A minibinder against a HutD/Ves family protein from Ferrovibrio

A histidine on a loop stood out at one edge of this site, beside a stretch of largely hydrophobic strands. The target was a HutD/Ves family protein from Ferrovibrio, possibly a single domain of it, and the binder a mostly helical miniprotein. Nothing was measured in the lab: the structures were predicted, and each effect was judged from the computed interface.

Target sequence: MKGSRLIRLADIPPQPWKNGGGITYEIAADPPSNPETKAAFAGFRWRISRALIERDGPFSVFPGMTRWILLLDGEGFTLSFSDRAKLHVIRRHHPEQFPGAALAQCRLQAGPCSVLNVIAREDIALRVNVVTSHAPLPSLGHALISDHGVGIRLDERHVLNVALPLD

Starting binder: MKISPETRREILRLIREFRRAERRGDYAGSFAYEVLIMLLLLDAAGIDDLGEHEFLDMVEDFERRNR

Predicted complex (target, then binder):
Amino acid sequence: MKGSRLIRLADIPPQPWKNGGGITYEIAADPPSNPETKAAFAGFRWRISRALIERDGPFSVFPGMTRWILLLDGEGFTLSFSDRAKLHVIRRHHPEQFPGAALAQCRLQAGPCSVLNVIAREDIALRVNVVTSHAPLPSLGHALISDHGVGIRLDERHVLNVALPLD
Amino acid sequence: MKISPETRREILRLIREFRRAERRGDYAGSFAYEVLIMLLLLDAAGIDDLGEHEFLDMVEDFERRNR
């Protein structure tokens, strides 16, 4: 099926968090969010977003899902949990995986951070990894979306690959 | 199309890696190469809207022009 499309990341509207701790920019989701119904914000099979974390605080909980978080910019943060070891999100472009049901408390190291989130139902076999180009990638701001997955330019050398299972 | 030698070499390398992954059935891996190829080709061709462009057609056209 032919269906690849480009999305310019700068064109994605902001979705401020209810607690005021950050902003989300939805890159892709199945189904896509619909602000009028609000159900899609919690009723997705998988969702890929960029977020700005502006303050310490709890992350939203996604029961039955797996979550990956990847630092894009800033000095990083820690996630503290009641039932597992702390997660130090301080390396750029390194996805960290944790259960969506986990009660994660975020502590910023030094000021705001931007991240990518990949959240998917546990029964969906996503492949989430960073790939490297040996040549400079063109200007910032594109995601490529297709039936096979989502690719997101991270910087001039790196892309986040989110490969969807074939149906 | 204005392509540096570095970019041309990388696109050709990625096409080889894409085909290797496809032959072994590693479709999650081949998708990663497809993304890199598309981003490099779109910039080189000045394309900011995929429209009717198909990945494999773009690859074949590139290879024909760049051997």

The binder's first helix approached that histidine, the target's His134. Its second helix lay across the strands, and a short strand ran beside the target's N-terminus. Each variant was made from, and compared with, the best design so far, called the parent. All mutations were in the 67-residue binder, so higher numbers always belong to the target, and low-numbered target residues are marked as such.

1. With L36I and E54S, computed binding went down. Leu36, on the second helix, had rested against the target's Val131, Leu137 and Val159. Isoleucine kept Val131 and met Ser133 but lost the other two, perhaps because it branches closer to the backbone. Ser54, on the third helix, also gave up the glutamate's contact with target Lys2, so either mutation could have been responsible.

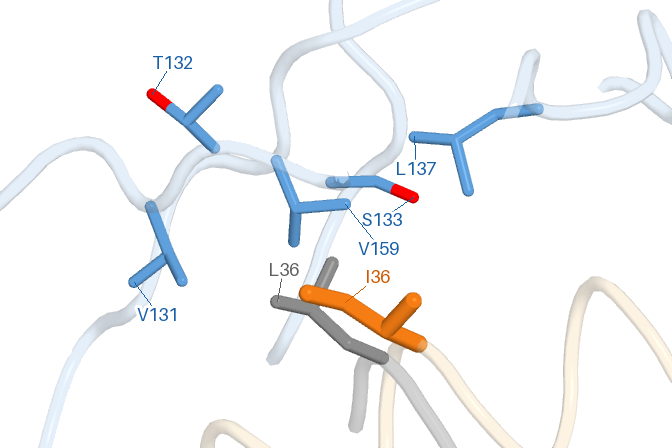
L36I near Val131, Ser133, Leu137 and Val159, with the old side chain gray, the new one orange and target residues blue. In every panel, a dashed line is a polar contact in that particular model; the text goes by what most predictions agree on, which may be fewer bonds.

2. T7V with L42F left predicted affinity about the same, and the parent stayed. Position 7, on the first helix, only grazed Ala135 with either side chain. On the second helix, Phe42 leaned against target Leu6 as the leucine had, suggesting room for a larger hydrophobic group in this pose.

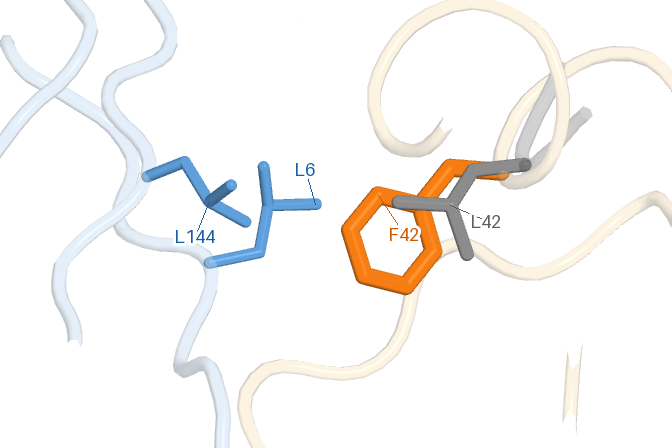
L42F with the target's Leu6 and Leu144.

3. E6T and E10Q together were expected to hurt badly. On the first helix, Glu6 had touched Ala135 and formed a salt bridge with Arg157, while Glu10 had hydrogen-bonded to the His134 backbone. The short, neutral Thr6 made no lasting contact, and Gln10 kept only Ala135. The helix had probably lost much of its polar hold on the loop.

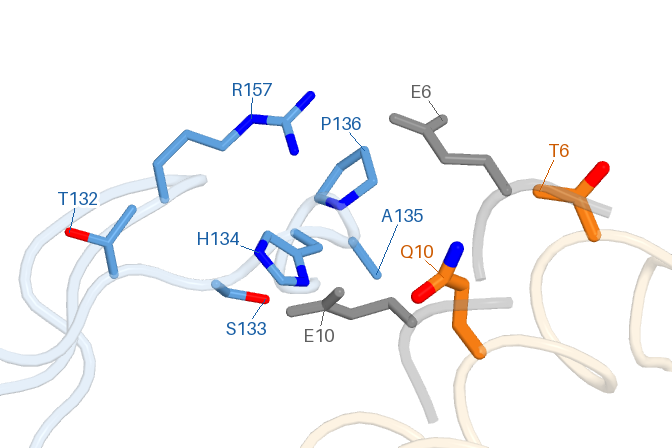
E6T and E10Q near the target's His134, Ala135 and Arg157.

4. Predicted affinity was lower for L36K with E54S. Lys36 hydrogen-bonded to the Thr132 backbone and touched Ser133, but abandoned Val131, Leu137 and Val159, plausibly a poor trade on so nonpolar a patch. The Glu6 salt bridge and Glu10 hydrogen bond also disappeared. Because Ser54 again lost target Lys2, its share remained unresolved.

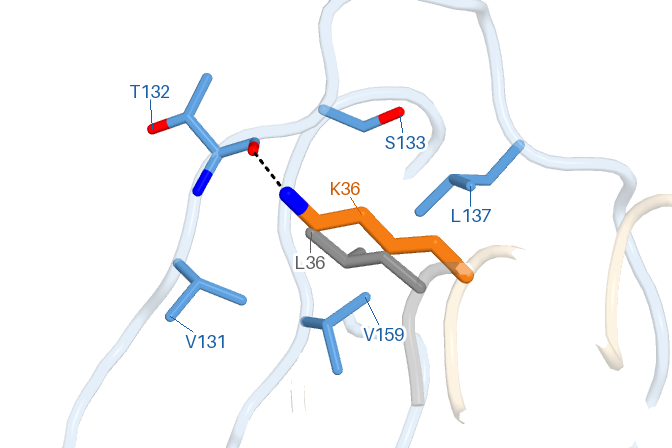
L36K among the target's Val131, Thr132, Ser133, Leu137 and Val159.

5. Combining E10Q with R13K sent computed binding down. Arg13, on the first helix, had lain against His134 and hydrogen-bonded to it. Lysine kept the charge but made no stable contact, hinting that the flat guanidinium group mattered. Gln10 again touched only Ala135, leaving neither position engaged with the histidine.

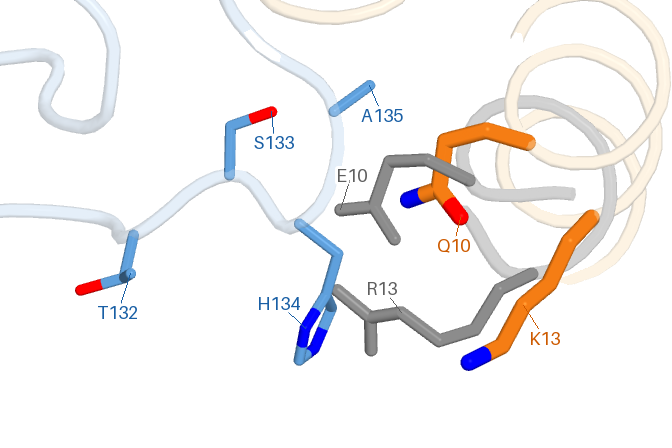
E10Q and R13K beside the target's His134 and Ala135.

6. G29D and L40Y, both on the second helix, were expected to help, and this variant became the parent. Leu40 had touched only Leu137. Tyr40 spread along Ala135, Pro136, Leu137 and Pro138 and hydrogen-bonded to Ser133 and the Ala135 backbone, while Glu10 gained a bond to Ser133. Gly29 had just brushed Arg127, and Asp29 found no steady partner. A ring with a polar tip therefore seemed the likelier source of the gain, which came despite lost salt bridges to Arg127 and Arg157.

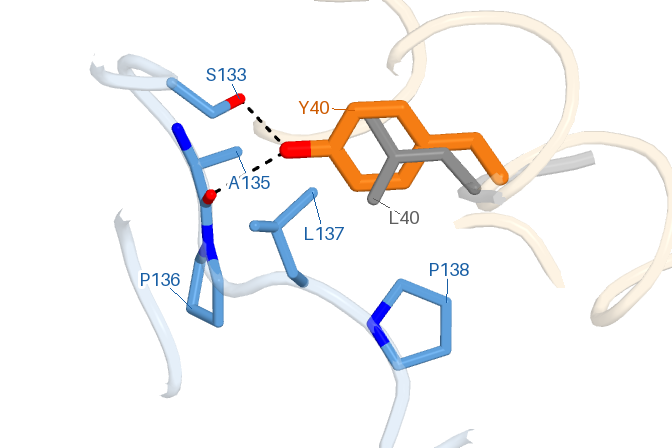
L40Y along the target's Ser133 and Ala135 to Pro138.

7. Computed binding fell steeply with L36Y and L50Y. Tyr36 retained the leucine's hydrophobic partners and added backbone hydrogen bonds from Val131 to Ser133, so its own contacts did not explain the fall. On the binder's strand, position 50 shifted from target Ser4, Arg5 and Leu6 to target Leu6, Ile7 and Arg8, and Glu10 lost its bond to Ser133. Either ring may have been too bulky.

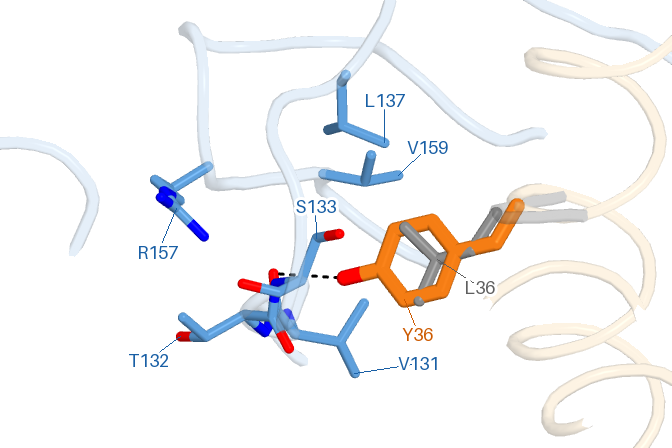
L36Y with the target's Val131 to Ser133, Leu137 and Val159.

8. The pair E10R and F31Y was expected to hurt. Tyr31, on the second helix, kept the phenylalanine's contacts with His148, Gly149, Val150 and Ala163 and added backbone hydrogen bonds from Gly149 to Gly151. Arg10, however, lost the bonds to Ser133 and the His134 backbone, and Arg13 let go of the histidine. The charge reversal looked the more likely cause, though burying a hydroxyl can also be costly.

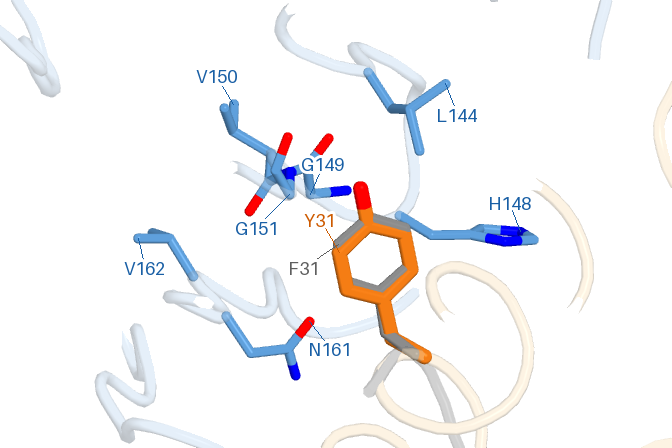
F31Y beside the target's His148 to Gly151.

9. E10D with L39E gave much lower predicted affinity. Asp10 kept the charge but was apparently too short, only skimming His134. On the second helix, Leu39 had sat against Pro138 and Leu140, and Glu39 exchanged those nonpolar contacts for a hydrogen bond to His142. Both losses could have contributed.

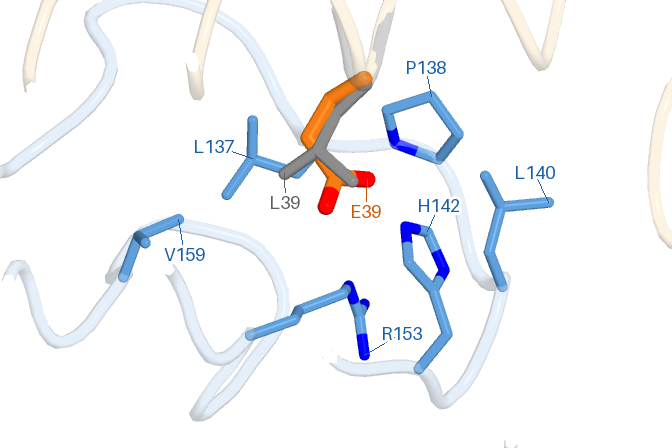
L39E near the target's Pro138, Leu140 and His142.

10. When E10Q was paired with A32N, computed binding went down sharply. Ala32, on the second helix, had fitted against Val131 and Asn161. Asn32 kept Val131 and hydrogen-bonded to Asn161, showing no obvious defect. Gln10, meanwhile, lost its hydrogen bonds to the loop and Arg13 again left His134, suggesting that an amide could not replace the carboxylate.

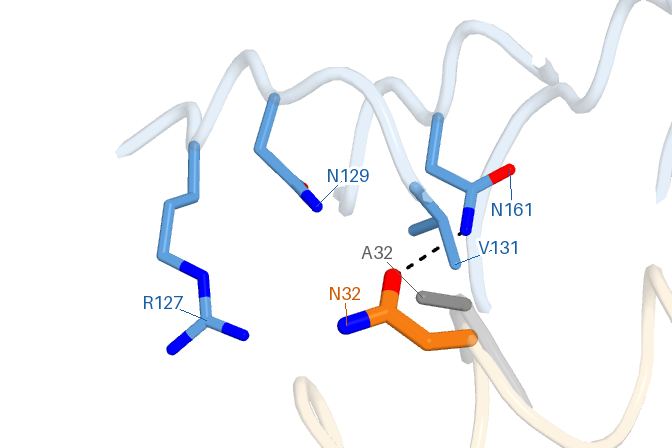
A32N near the target's Val131 and Asn161.

11. Predicted affinity was higher with D49Y and L50M, and both were carried into a new parent. On the binder's strand, Asp49 had hardly reached target Leu6. Tyr49 lay against target Met1 and Gly3 and hydrogen-bonded to the backbone of target Lys2. Met50 replaced the leucine's packing with a backbone-to-backbone hydrogen bond to target Ser4. Binder Asp48 lost a salt bridge to target Arg8, but Glu6 regained Arg157. Better pairing with the target's N-terminus may explain the gain, which could not be divided between the mutations.

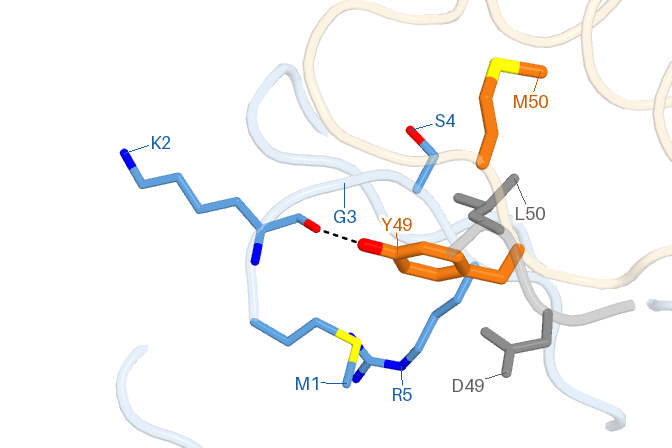
D49Y and L50M beside the target's Met1 to Arg5, with the old binder superposed on the new pose.

12. E10H and D48Q lowered predicted affinity. His10, like the glutamine and arginine before it, touched only Ala135, and the Glu6 salt bridge and Arg13 hydrogen bond went too. In the loop before the binder's strand, Gln48 lost a backbone-to-backbone bond with target Leu6. Both edges of the interface thus appeared to loosen.

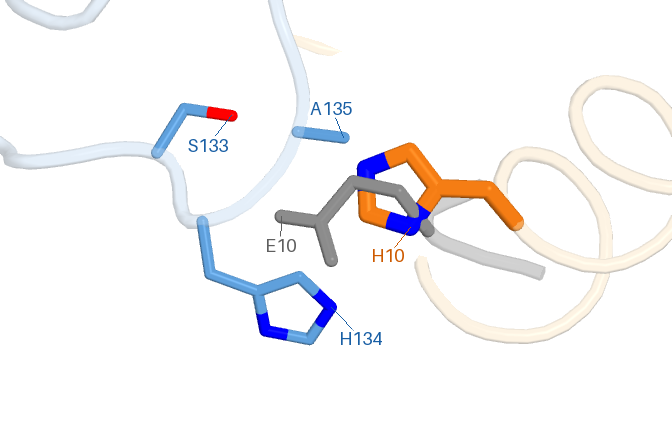
E10H beside the target's Ser133, His134 and Ala135.

13. The isoleucine pair, F31I and L42I, was expected to hurt. Phe31 had covered His148, Gly149, Val150, Val162 and Ala163, whereas Ile31 reached only His148 and Ala163. Nearby Tyr27 lost contacts too, including its hydrogen bond to the Ala125 backbone. Since Ile42 still touched target Leu6, the missing ring was the likelier explanation.

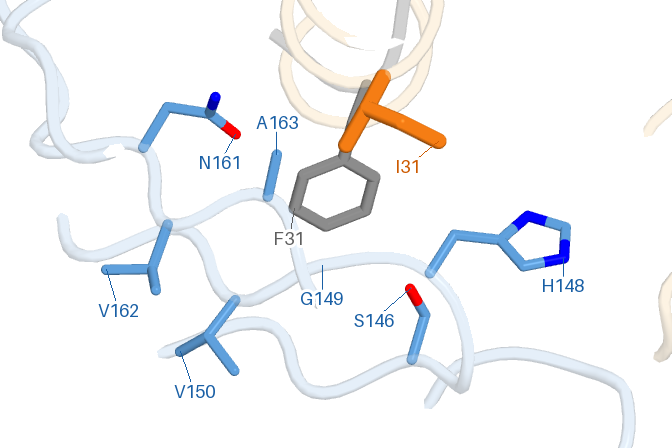
F31I with the target's His148, Gly149, Val150, Val162 and Ala163.

14. Computed binding was essentially unchanged by G51P and E52D, and neither was kept. Pro51, at the end of the binder's strand, made only glancing contact with the target's N-terminus, much as glycine had. Asp52, in the following loop, stayed against target Lys2 and added a backbone-to-backbone bond to it, with no evident benefit.

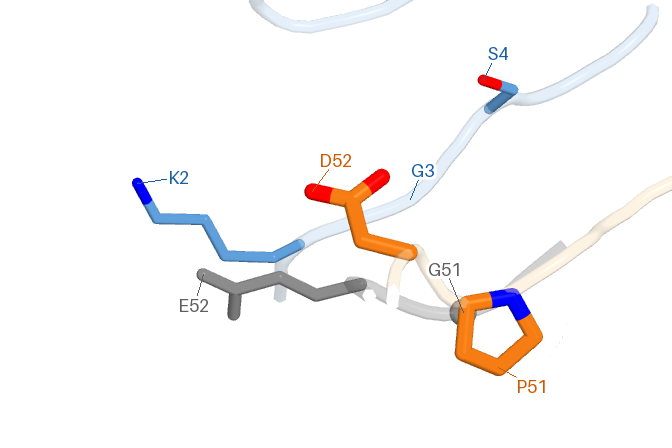
G51P and E52D near the target's Lys2, Gly3 and Ser4.

15. Y40Q with E52D brought computed binding down. Gln40 kept a hydrogen bond to the Pro136 backbone but lost the bonds to Ser133 and Ala135 and the ring's packing from Pro136 to Pro138. The binder shifted, and Asp52 moved off target Lys2. As E52D had been tolerated alongside G51P, the loss of the tyrosine was probably to blame.

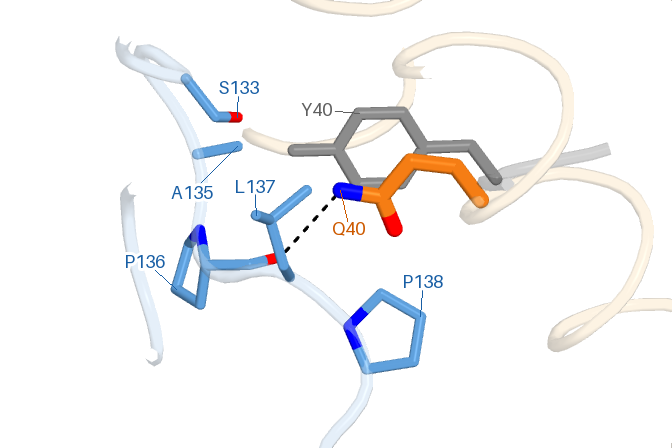
Y40Q along the target's Ser133 and Ala135 to Pro138.

16. Predicted affinity was far lower with T7V and Y40L. The binder adopted a different pose, with Leu40 against His148 and Val7 against Leu166, both away from their former loop. T7V had been tolerated earlier, which pointed to the missing tyrosine. The starting design had held its pose with Leu40, however, so the effect seemed to depend on the other mutations present.

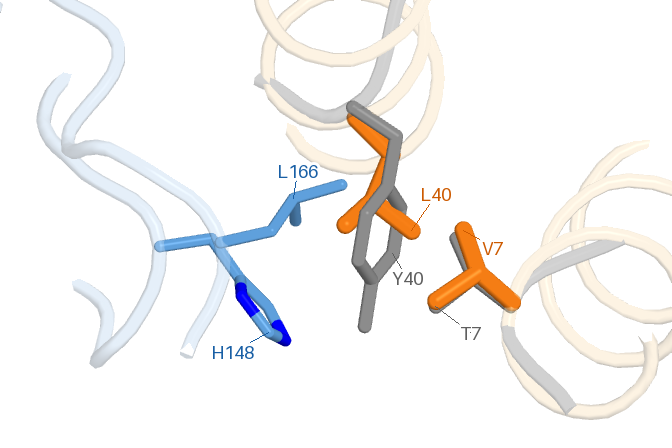
T7V and Y40L with the target's His148 and Leu166, the old binder overlaid on the new pose.

17. R13E with L42F was expected to hurt severely. Glu13 had no lasting contact with His134 or any other target residue, and the binder docked differently, moving position 42 from target Leu6 to Asn129, Val131 and Asn161. Because L42F had been tolerated in an earlier parent, reversing the charge beside Glu10 was the stronger suspect.

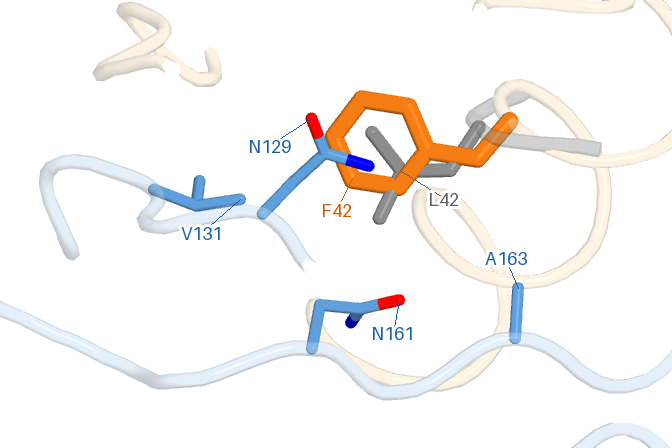
L42F near the target's Asn129, Val131 and Asn161, with the old binder superposed on the new pose.

18. Computed binding went down with Y27M and A32T. Early in the second helix, Tyr27 had hydrogen-bonded to the Ala125 backbone and lain against Arg127 and the stretch from Ala163 to Leu166. Met27 retained only Leu166. Thr32 kept Val131 and hydrogen-bonded to Asn161, but binder Ala28 lost its own backbone bond to that residue. The lost ring probably mattered, though crowding at position 32 could not be excluded.

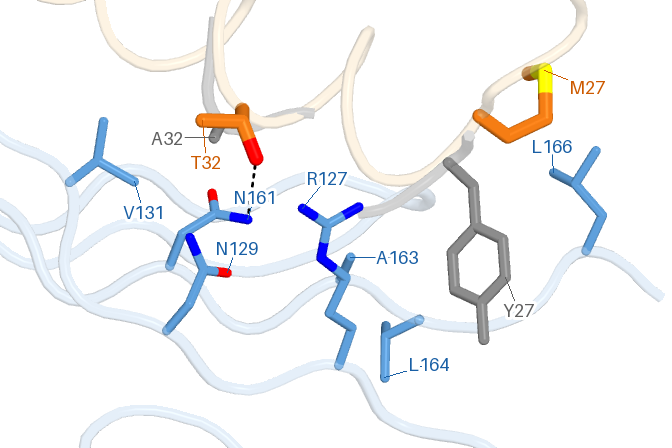
Y27M and A32T with the target's Arg127, Val131, Asn161, Ala163, Leu164 and Leu166.

The best design overall was variant 11, carrying G29D, L40Y, D49Y and L50M. Its interface was confidently modelled, and its predicted affinity was higher than that of the starting binder.

Final binder: MKISPETRREILRLIREFRRAERRGDYADSFAYEVLIMLYLLDAAGIDYMGEHEFLDMVEDFERRNR

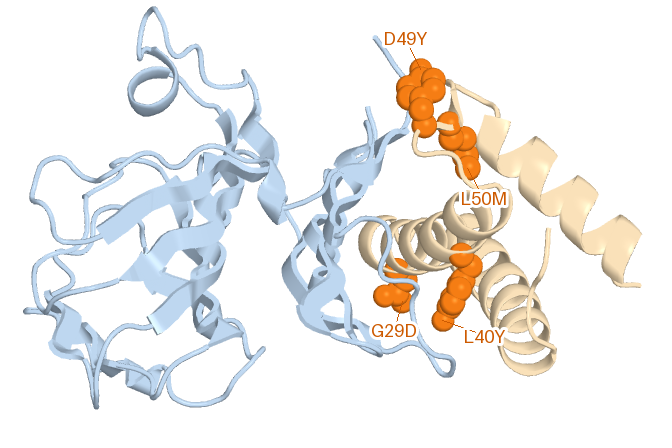
The final complex, with the target pale blue, the binder pale orange and the side chains that differ from the start as orange spheres.

Because mutations came in pairs, the preferences of single positions remained inferences. The predictions favored a largely hydrophobic second helix with well-placed rings: Tyr27 against the target's C-terminus, Phe31 over His148 to Val150, and Tyr40 supplying both packing and hydrogen bonds from Ser133 to Pro138. Between them, they favored a small Ala32 and leucines at 36 and 39, with Val35 and Met38 remaining, untested, against Leu144.

At the edges, the predictions favored Glu10 and Arg13 around His134, with Glu6 near Arg157, and a strand carrying Tyr49 and Met50 along the target's N-terminus. Positions 7, 42, 51 and 52 appeared more forgiving. Every variant that replaced Glu10 or Arg13, removed the ring at 27, 31 or 40, or put a charge at 36 or 39 had lower predicted affinity. The modelled site did not reward new hydrogen bonds bought at the expense of that packing or of the hold on the histidine loop.